User: A tryptophan sits in a proline-flanked loop of dihydrofolate reductase from Actinomycetes, within the site this nanobody covers.

The target is: MNVGLIWAQTPDGVIGAGNAIPWRLPEDMAHFKATTLGHPVVMGRKTWDSLPPRFRPLSGRRNIVVTRDARWEAEGAERAGSVSQALEIAARSTEALDIAARSTEPTATVWVIGGGEIYRAALPHATTLSVTEVDTTVPGDTHAPTPGPQWQPAEDRGWATSATGLRYRIRTYTRPAAPRP

The starting nanobody is: EVQLVESGGGLVQPGGSLRLSCAASGFTISSGFMAWFRQAPGKEREGVSGIIPLVGITYYADSVKGRFTISSDNAKNTVYLQMNSLRPEDTAVYYCARGNGFFGPSLEPEYFDYWGKGTLVTVSS

The predicted pose of the binder on its target:
């Protein structure tokens, strides 16, 4: 089971303000869907609450929500008490049915989709990052994690201009298989 | 429970001004995206303006830019819409709405999960 993190940030690391993404970037929304569709997604309770009603749960994806509230439940979501438990849930449920017959091939990536605390807890488990850089300056209260130097660029689409006029760049980073500690 | 209560609507002459208020309860407005919508008779509900109250970032439909100003008083849990230079085409029921910001600040109705009952604004000579 591969663990990927996906987010968009400003140059100074802002990813959110008041439980909202403070820019509109349709190309990144399309990238998010293309990357996560058909994969389990892991998110915090605040990120779940930030999904519009028609997109809650995100269709075509298992939605796993991390919350310490053991009584929390929502239609279309699986609850986890921690990021580690969420990653276990993502791996076990998929492997229990069809994937066990194809055990020689990596079969699933779980995508961590936010928020900031969830990204930080998940980063030690990750081997792939999808990072969209948005060339704007906005105030925010939520910031991206800082990956270490072991993260290497694997794909870079170059700078582009959105239909909204924002400049952006989607980059993929990878690192070697999970660290021993 | 979440409630949004609009006030401040009324009859005003073209070129006049009105200030709408939206008192929110059951949640804190600084933890989301708030917006004003309007609906004229026989027309679809359309986005007018939005705000991320925590940081004060605002958004406007092209038809109201330069004339309308959205603001918030987070201590009073209230959002305002200052409407200046009003035109007959601004006549509508105005709704306050609470939205979700995962996909950014959209003024599309499907991105909002709570709505007030509305306040009528009539611009007529």
């Amino acid at each position: 089971m591969n663990v990927g993190l996906i987010w968009a940030q400003t140059p100074d690391g802002v990813i959110g303000a008041g439980n909202a993404i403070p820019w509109r970037l349709p190309e990144d929304m399309a990238h998010f869907k293309a990357t996560t569709l058909g994969h389990p997604v892991v998110m915090g309770r605040k990120t779940w609450d930030s999904l519009p009603p028609r997109f809650r749960p995100l269709s075509g994806r298992r939605n796993i929500v991390v919350t310490r509230d053991a009584r929390w439940e929502a239609e279309g979501a699986e609850r986890a008490g921690s990021v580690s438990q969420a990653l276990e849930i993502a791996a076990r449920s998929t492997e229990a049915l069809d994937i066990a017959a194809r055990s020689t091939e990596p079969t699933a990536t779980v995508w961590v989709i936010g928020g900031g605390e969830i990204y930080r807890a998940a980063l030690p488990h990750a081997t792939t990052l999808s990072v969209t850089e948005v060339d704007t300056t906005v105030p925010g209260d939520t910031h991206a994690p800082t990956p270490g130097p072991q993260w290497q660029p694997a794909e870079d689409r170059g700078w582009a201009t959105s239909a909204t006029g924002l400049r952006y760049r989607i980059r993929t980073y990878t690192r070697p298989a999970a660290p021993r500690p | 429970e979440v409630q949004l209560v609009e006030s401040g609507g009324g009859l005003v002459q073209p070129g006049g001004s009105l200030r709408l208020s939206c008192a929110a309860s059951g949640f804190t407005i600084s933890s989301g995206f708030m917006a004003w919508f309007r609906q004229a008779p026989g027309k679809e509900r359309e986005g007018v303006s939005g705000i991320i109250p925590l940081v004060g970032i605002t958004y406007y439909a092209d038809s109201v830019k330069g004339r309308f100003t959205i603001s918030s008083d987070n201590a009073k849990n209230t959002v305002y819409l200052q409407m200046n230079s009003l035109r007959p085409e601004d006549t509508a029921v105005y709704y306050c709405a609470r939205g979700n910001g995962f996909f950014g600040p959209s003024l599309e109705p499907e991105y909002f999960d709570y709505w007030g009952k509305g306040t009528l604004v009539t611009v007529s000579s």

How do they meet?

Reply: All structures and binding changes here come from computation rather than measurement. Numbering runs sequentially along each chain, without an antibody scheme.

The binder's CDR3 lies along the target loop carrying that tryptophan, W23, and sets its F102 among target F32, T47, S50, L51 and I113. CDR2 covers target A17, P22, P139 and D141. Each design mutates the parent, meaning the best binder so far.

User: Does S31T/P105R gain or lose affinity against the start?

Reply: It is predicted to lose a great deal, so the parent stays. Binder S31 in CDR1 only grazes target G18 and N19, while P105 in CDR3 rests on target W23 and R24. The variant has no reliable pose, so its contacts are unknown, though arginine beside target R24 could bring charge repulsion.

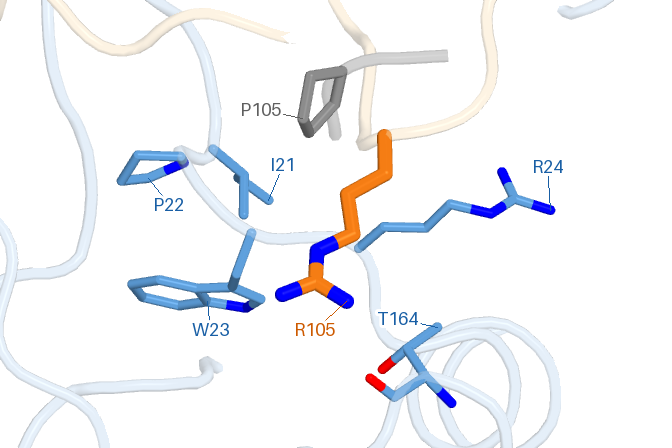
P105R laid onto the parent's pose near target W23 and R24, with the old side chain gray, the new one orange and target residues blue. Each close-up shows one of several predicted models, with close polar atoms joined by dashes; the discussion ignores those that don't recur across predictions.

User: Is V55F/P105L/S106I predicted to bind more strongly?

Reply: Yes, and it becomes the parent. In CDR2, valine 55 touches target A17 and P139, and the larger phenylalanine also reaches G140 and D141. Binder L105 packs against target P22 and W23 and hydrogen-bonds to the W23 backbone, plausibly through the amide hydrogen that proline lacks. Binder I106 trades serine's faint touch on target R24 for hydrophobic contact with M29. Any of these could contribute.

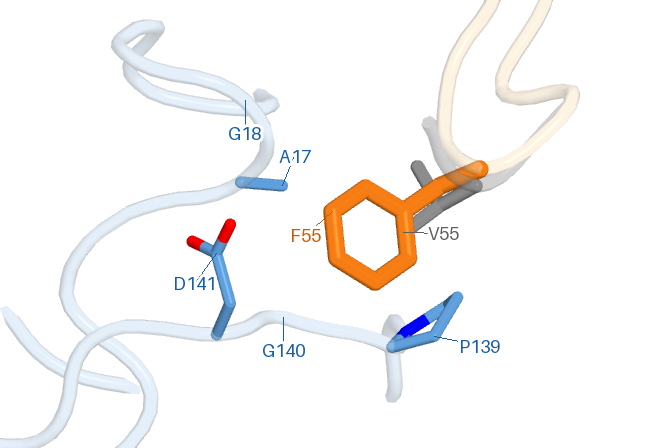
V55F beside target A17, G18, P139, G140 and D141.

User: How does S31T/N100W change binding?

Reply: It boosts predicted binding and is carried forward. In CDR3, asparagine 100 hydrogen-bonds to the target's D49 backbone and touches S50, L51 and P52. Tryptophan gives up that bond and lies across target L51, P52 and P53, a nonpolar surface suited to a broad ring. Binder T31 grazes the target just as serine does, making tryptophan the likelier cause.

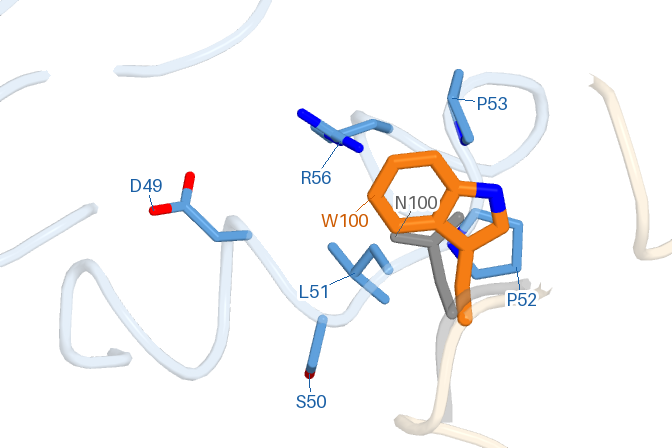
N100W beside target D49, S50, L51, P52 and P53.

User: I52Y/L54I: keep or toss?

Reply: Toss; predicted binding worsens sharply. In CDR2, isoleucine 52 sits against target A20 and P22. Tyrosine keeps A20 and hydrogen-bonds to the target's A17 backbone, but leaves P22. Binder I54 loses leucine's already faint contact with target G18 and D141. The new bond may be poor payment for the lost packing.

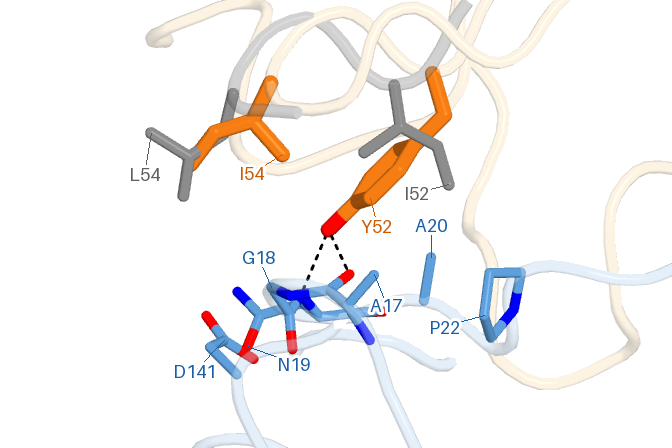
I52Y/L54I near target A17, G18, A20, P22 and D141.

User: Does I52V/G104L/D113A gain or lose affinity?

Reply: The prediction is a large loss. Binder I52 shrinks, D113 loses the side chain that meets target P53, and CDR3's G104, which skims target I21 and W23, becomes bulky. Crowding there is possible, but without a dependable pose the cause stays open.

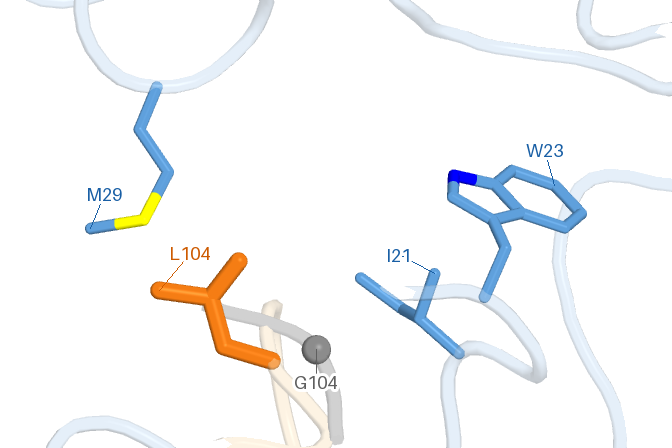
G104L near target I21, W23 and M29.

User: Is F55M/F103S/L105M expected to bind more strongly?

Reply: No, much more weakly. Binder F103 in CDR3 spans target M29, P52 and F55, whereas serine keeps only M29. Binder M55 loses target G18 and D141. Binder M105 retains the backbone bond to target W23 but shifts its packing from W23 to R24. Removing both aromatic rings probably leaves nonpolar surface poorly covered.

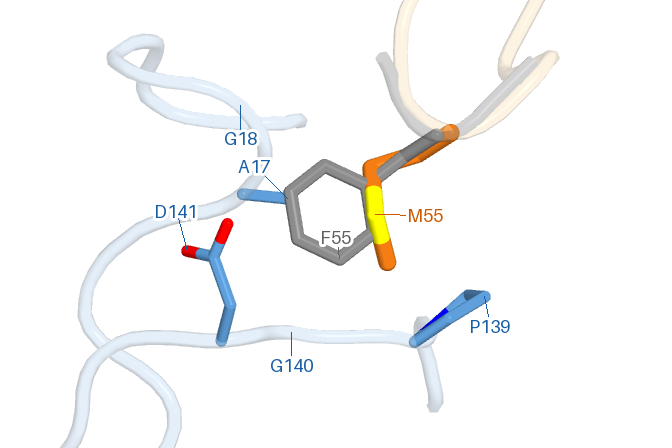
F55M beside target A17, G18, P139, G140 and D141.

User: What does I57V/W100N/L105P do to binding?

Reply: It erodes predicted binding badly. In CDR2, V57 touches target P139 just as isoleucine does. Binder N100 regains the bond to target D49 but loses P53, and P105 forfeits the backbone bond to target W23. These reversions look more costly than the valine.

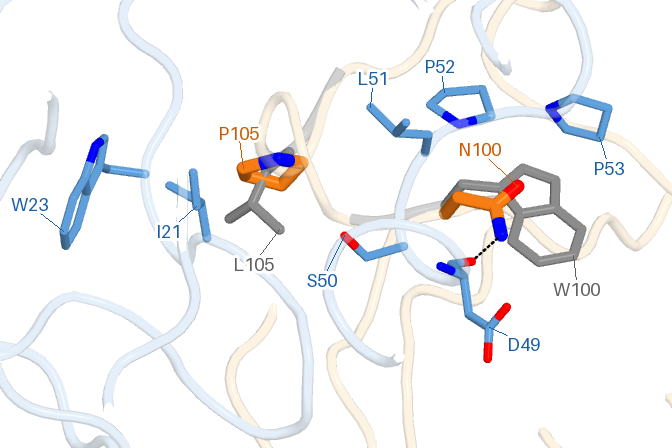
W100N/L105P near target W23, D49, S50, L51, P52 and P53.

User: Keep or toss L54R/W100N?

Reply: Toss; modelled binding worsens. Binder R54 replaces leucine's glancing contact with a salt bridge to target D141, while N100 again exchanges target P53 for D49 and S50. The charge pairing looks sensible, so losing tryptophan may be what outweighs it.

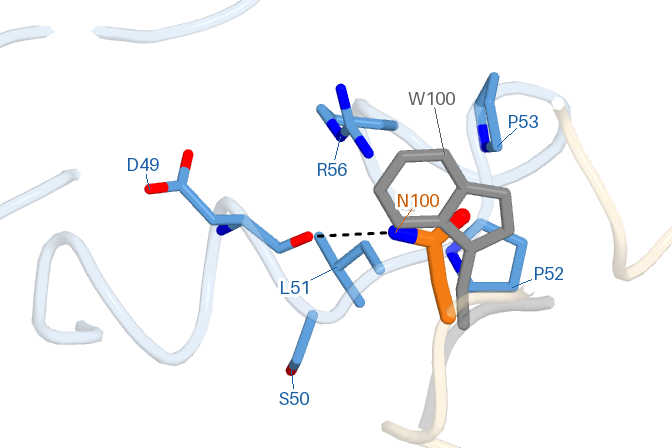
W100N beside target D49, S50, L51, P52 and P53.

User: Does W100A/G101H/F102L gain or lose affinity?

Reply: It loses heavily in the prediction. At CDR3's core, A100 abandons target L51, P52 and P53, touching only S50. Glycine 101 makes backbone hydrogen bonds with target I21 and S50; histidine touches A20 but loses the I21 bond. Binder L102 keeps target T47 and L51 but loses F32, I113 and S50, backbone bond included. Leucine probably underfills this pocket, although the mutations cannot be separated.

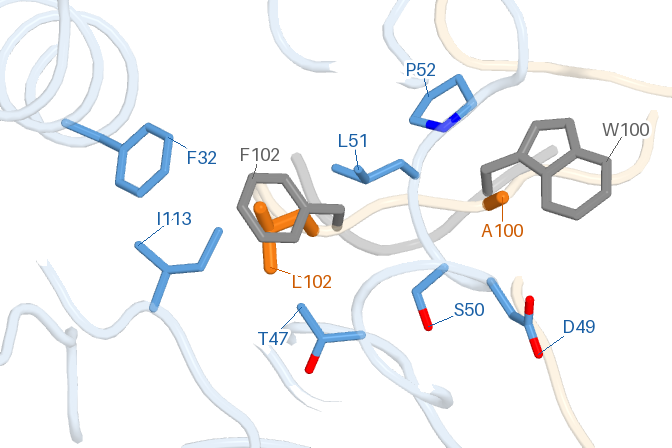
W100A/F102L near target F32, T47, S50, L51, P52 and I113.

User: Is F33Y/L54R predicted to bind more strongly?

Reply: Yes, and it is the new parent. Binder R54 again pairs with target D141, this time with W100 in place. Position 33 in CDR1 makes no lasting target contact with either side chain. Elsewhere, binder E108 gains a salt bridge to target R24, I57 reaches target P22, and Y111 reaches target M29. Arginine offers the direct explanation, but tyrosine could act indirectly.

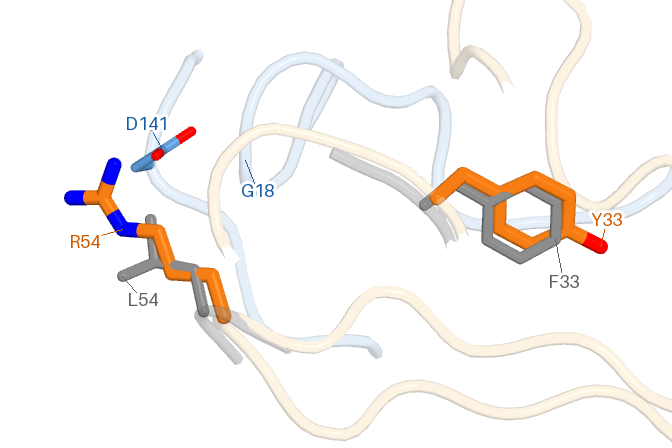
F33Y/L54R shown with target G18 and D141.

User: How does G32S/Y59L affect binding?

Reply: It erodes predicted binding. CDR1's G32 brushes target G18 and CDR2's Y59 leans on target R24, but neither replacement holds a contact. Binder I52, F55 and I57 also lose some packing, suggesting that CDR2 sits less snugly.

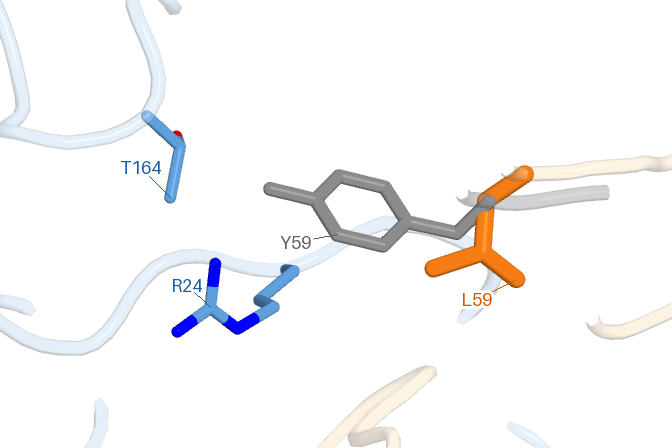
Y59L near target R24 and T164.

User: F55V/G101S: keep or toss?

Reply: Toss; computed binding falls steeply. Of the target patch under phenylalanine 55, valine keeps only A17, and neighbouring binder R54 loses its bridge to target D141. Binder S101 touches target A20 and bonds to the N19 backbone, but drops the S50 bond. Either mutation could be responsible.

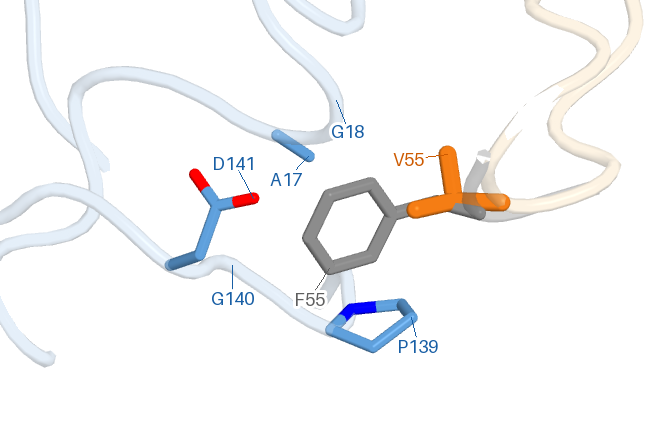
F55V beside target A17, G18, P139, G140 and D141.

User: Does F55H/G101S/I106L gain or lose affinity?

Reply: It is predicted to lose. Binder H55 also touches only target A17, so a smaller, more polar ring seems a poor substitute. Binder S101 makes the same new contacts but now keeps both of glycine's backbone bonds, and L106 still meets target M29. That points toward position 55 without isolating it.

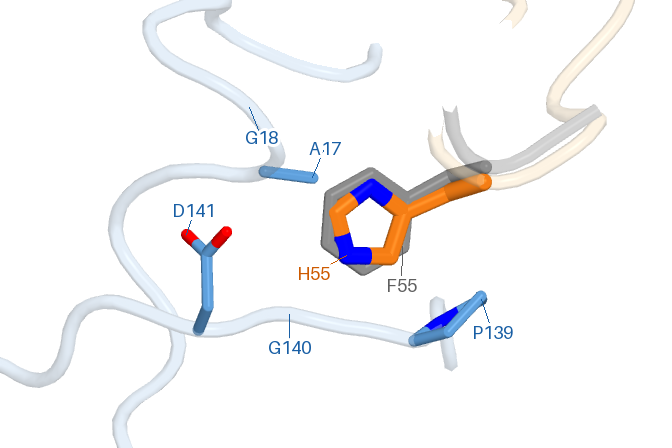
F55H beside target A17, G18, P139, G140 and D141.

User: Is F55V/G101P/G104Y expected to bind more strongly?

Reply: No, far more weakly. No trustworthy pose emerges. Beyond shrinking binder F55, it replaces CDR3 glycines lying near target I21. Proline cannot donate a backbone hydrogen bond and tyrosine needs room, so the loop may no longer fit.

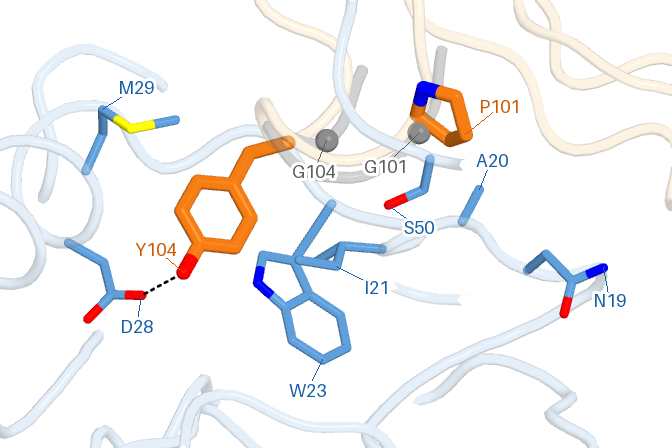
G101P/G104Y near target I21, W23, M29 and S50.

User: What does I52V/L105F do to binding?

Reply: It erodes predicted binding severely. Binder V52 loses target P22 and merely skims A17 and A20. Binder F105 preserves leucine's packing on target P22 and W23 and its backbone bonds, though binder E108 loses target R24 and Y111 loses target M29. Lost packing at 52 may matter, as with tyrosine, but the contacts hardly explain so large a drop.

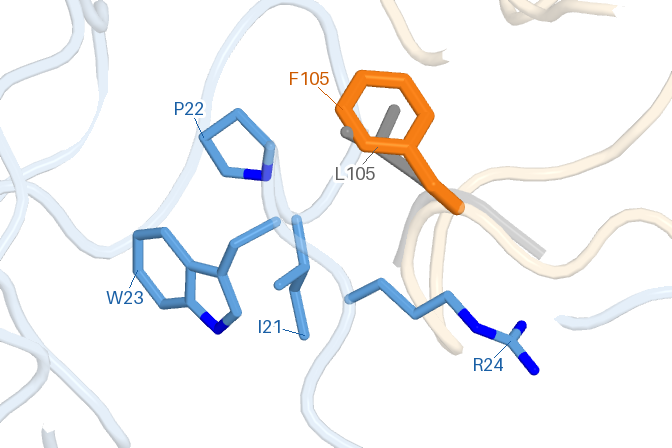
L105F beside target I21, P22, W23 and R24.

User: Keep or toss F102D/F103Y/G104H?

Reply: Toss; predicted binding is far worse. The variant has no credible pose. Aspartate would put a charge where binder F102 meets target F32, L51 and I113, probably a costly burial. Tyrosine adds polarity near target M29 and histidine adds bulk near target W23, so blame may be shared.

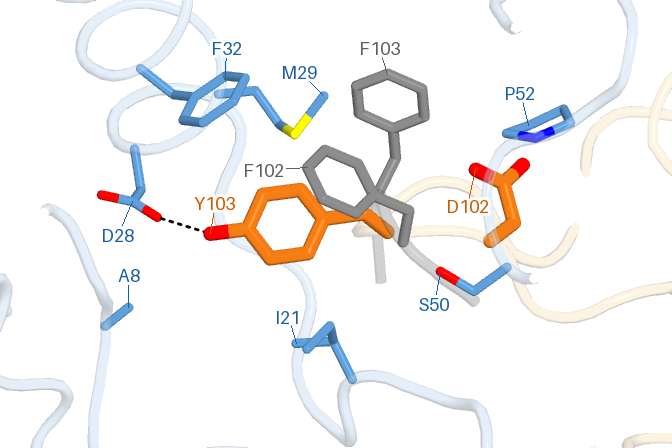
F102D/F103Y near target M29, F32, S50 and P52.

User: Which design is best overall?

Reply: The one carrying S31T/F33Y/L54R/V55F/N100W/P105L/S106I. It has a confidently modelled interface and is predicted to bind far better than the start.

Its sequence is: EVQLVESGGGLVQPGGSLRLSCAASGFTISTGYMAWFRQAPGKEREGVSGIIPRFGITYYADSVKGRFTISSDNAKNTVYLQMNSLRPEDTAVYYCARGWGFFGLILEPEYFDYWGKGTLVTVSS

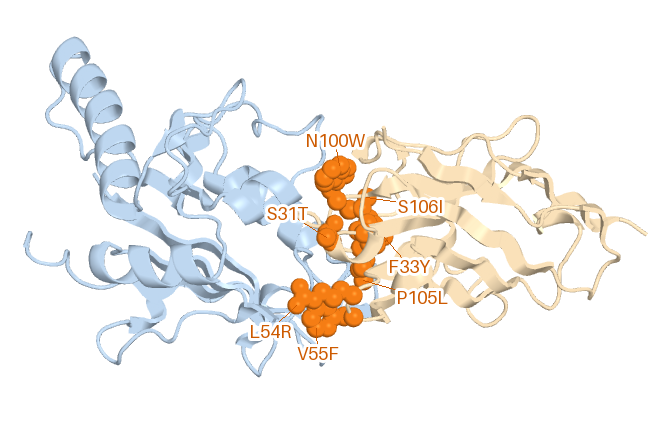
The final complex, with the target pale blue, the binder pale orange and side chains differing from the start as orange spheres.

User: What does this target want from a binder?

Reply: The predictions favor an aromatic CDR3 core: W100 over target L51, P52 and P53, F102 in the pocket by target F32 and I113, and F103 against target M29 and F55. Binder G101 and L105 supply backbone hydrogen bonds, and I106 adds nonpolar contact with target M29.

In CDR2, they favor I52 against target A20 and P22, a broad F55 spanning target A17 and P139, and Y59 on target R24. Complementary charges complete the interface: binder R54 with target D141, E108 with target R24, and D113 with target R54.

They disfavor shrinking the aromatics, placing charge in the pocket, replacing binder I52, G101 or G104, and putting proline or arginine at 105. Because these mutations all come in combinations, each preference remains an inference.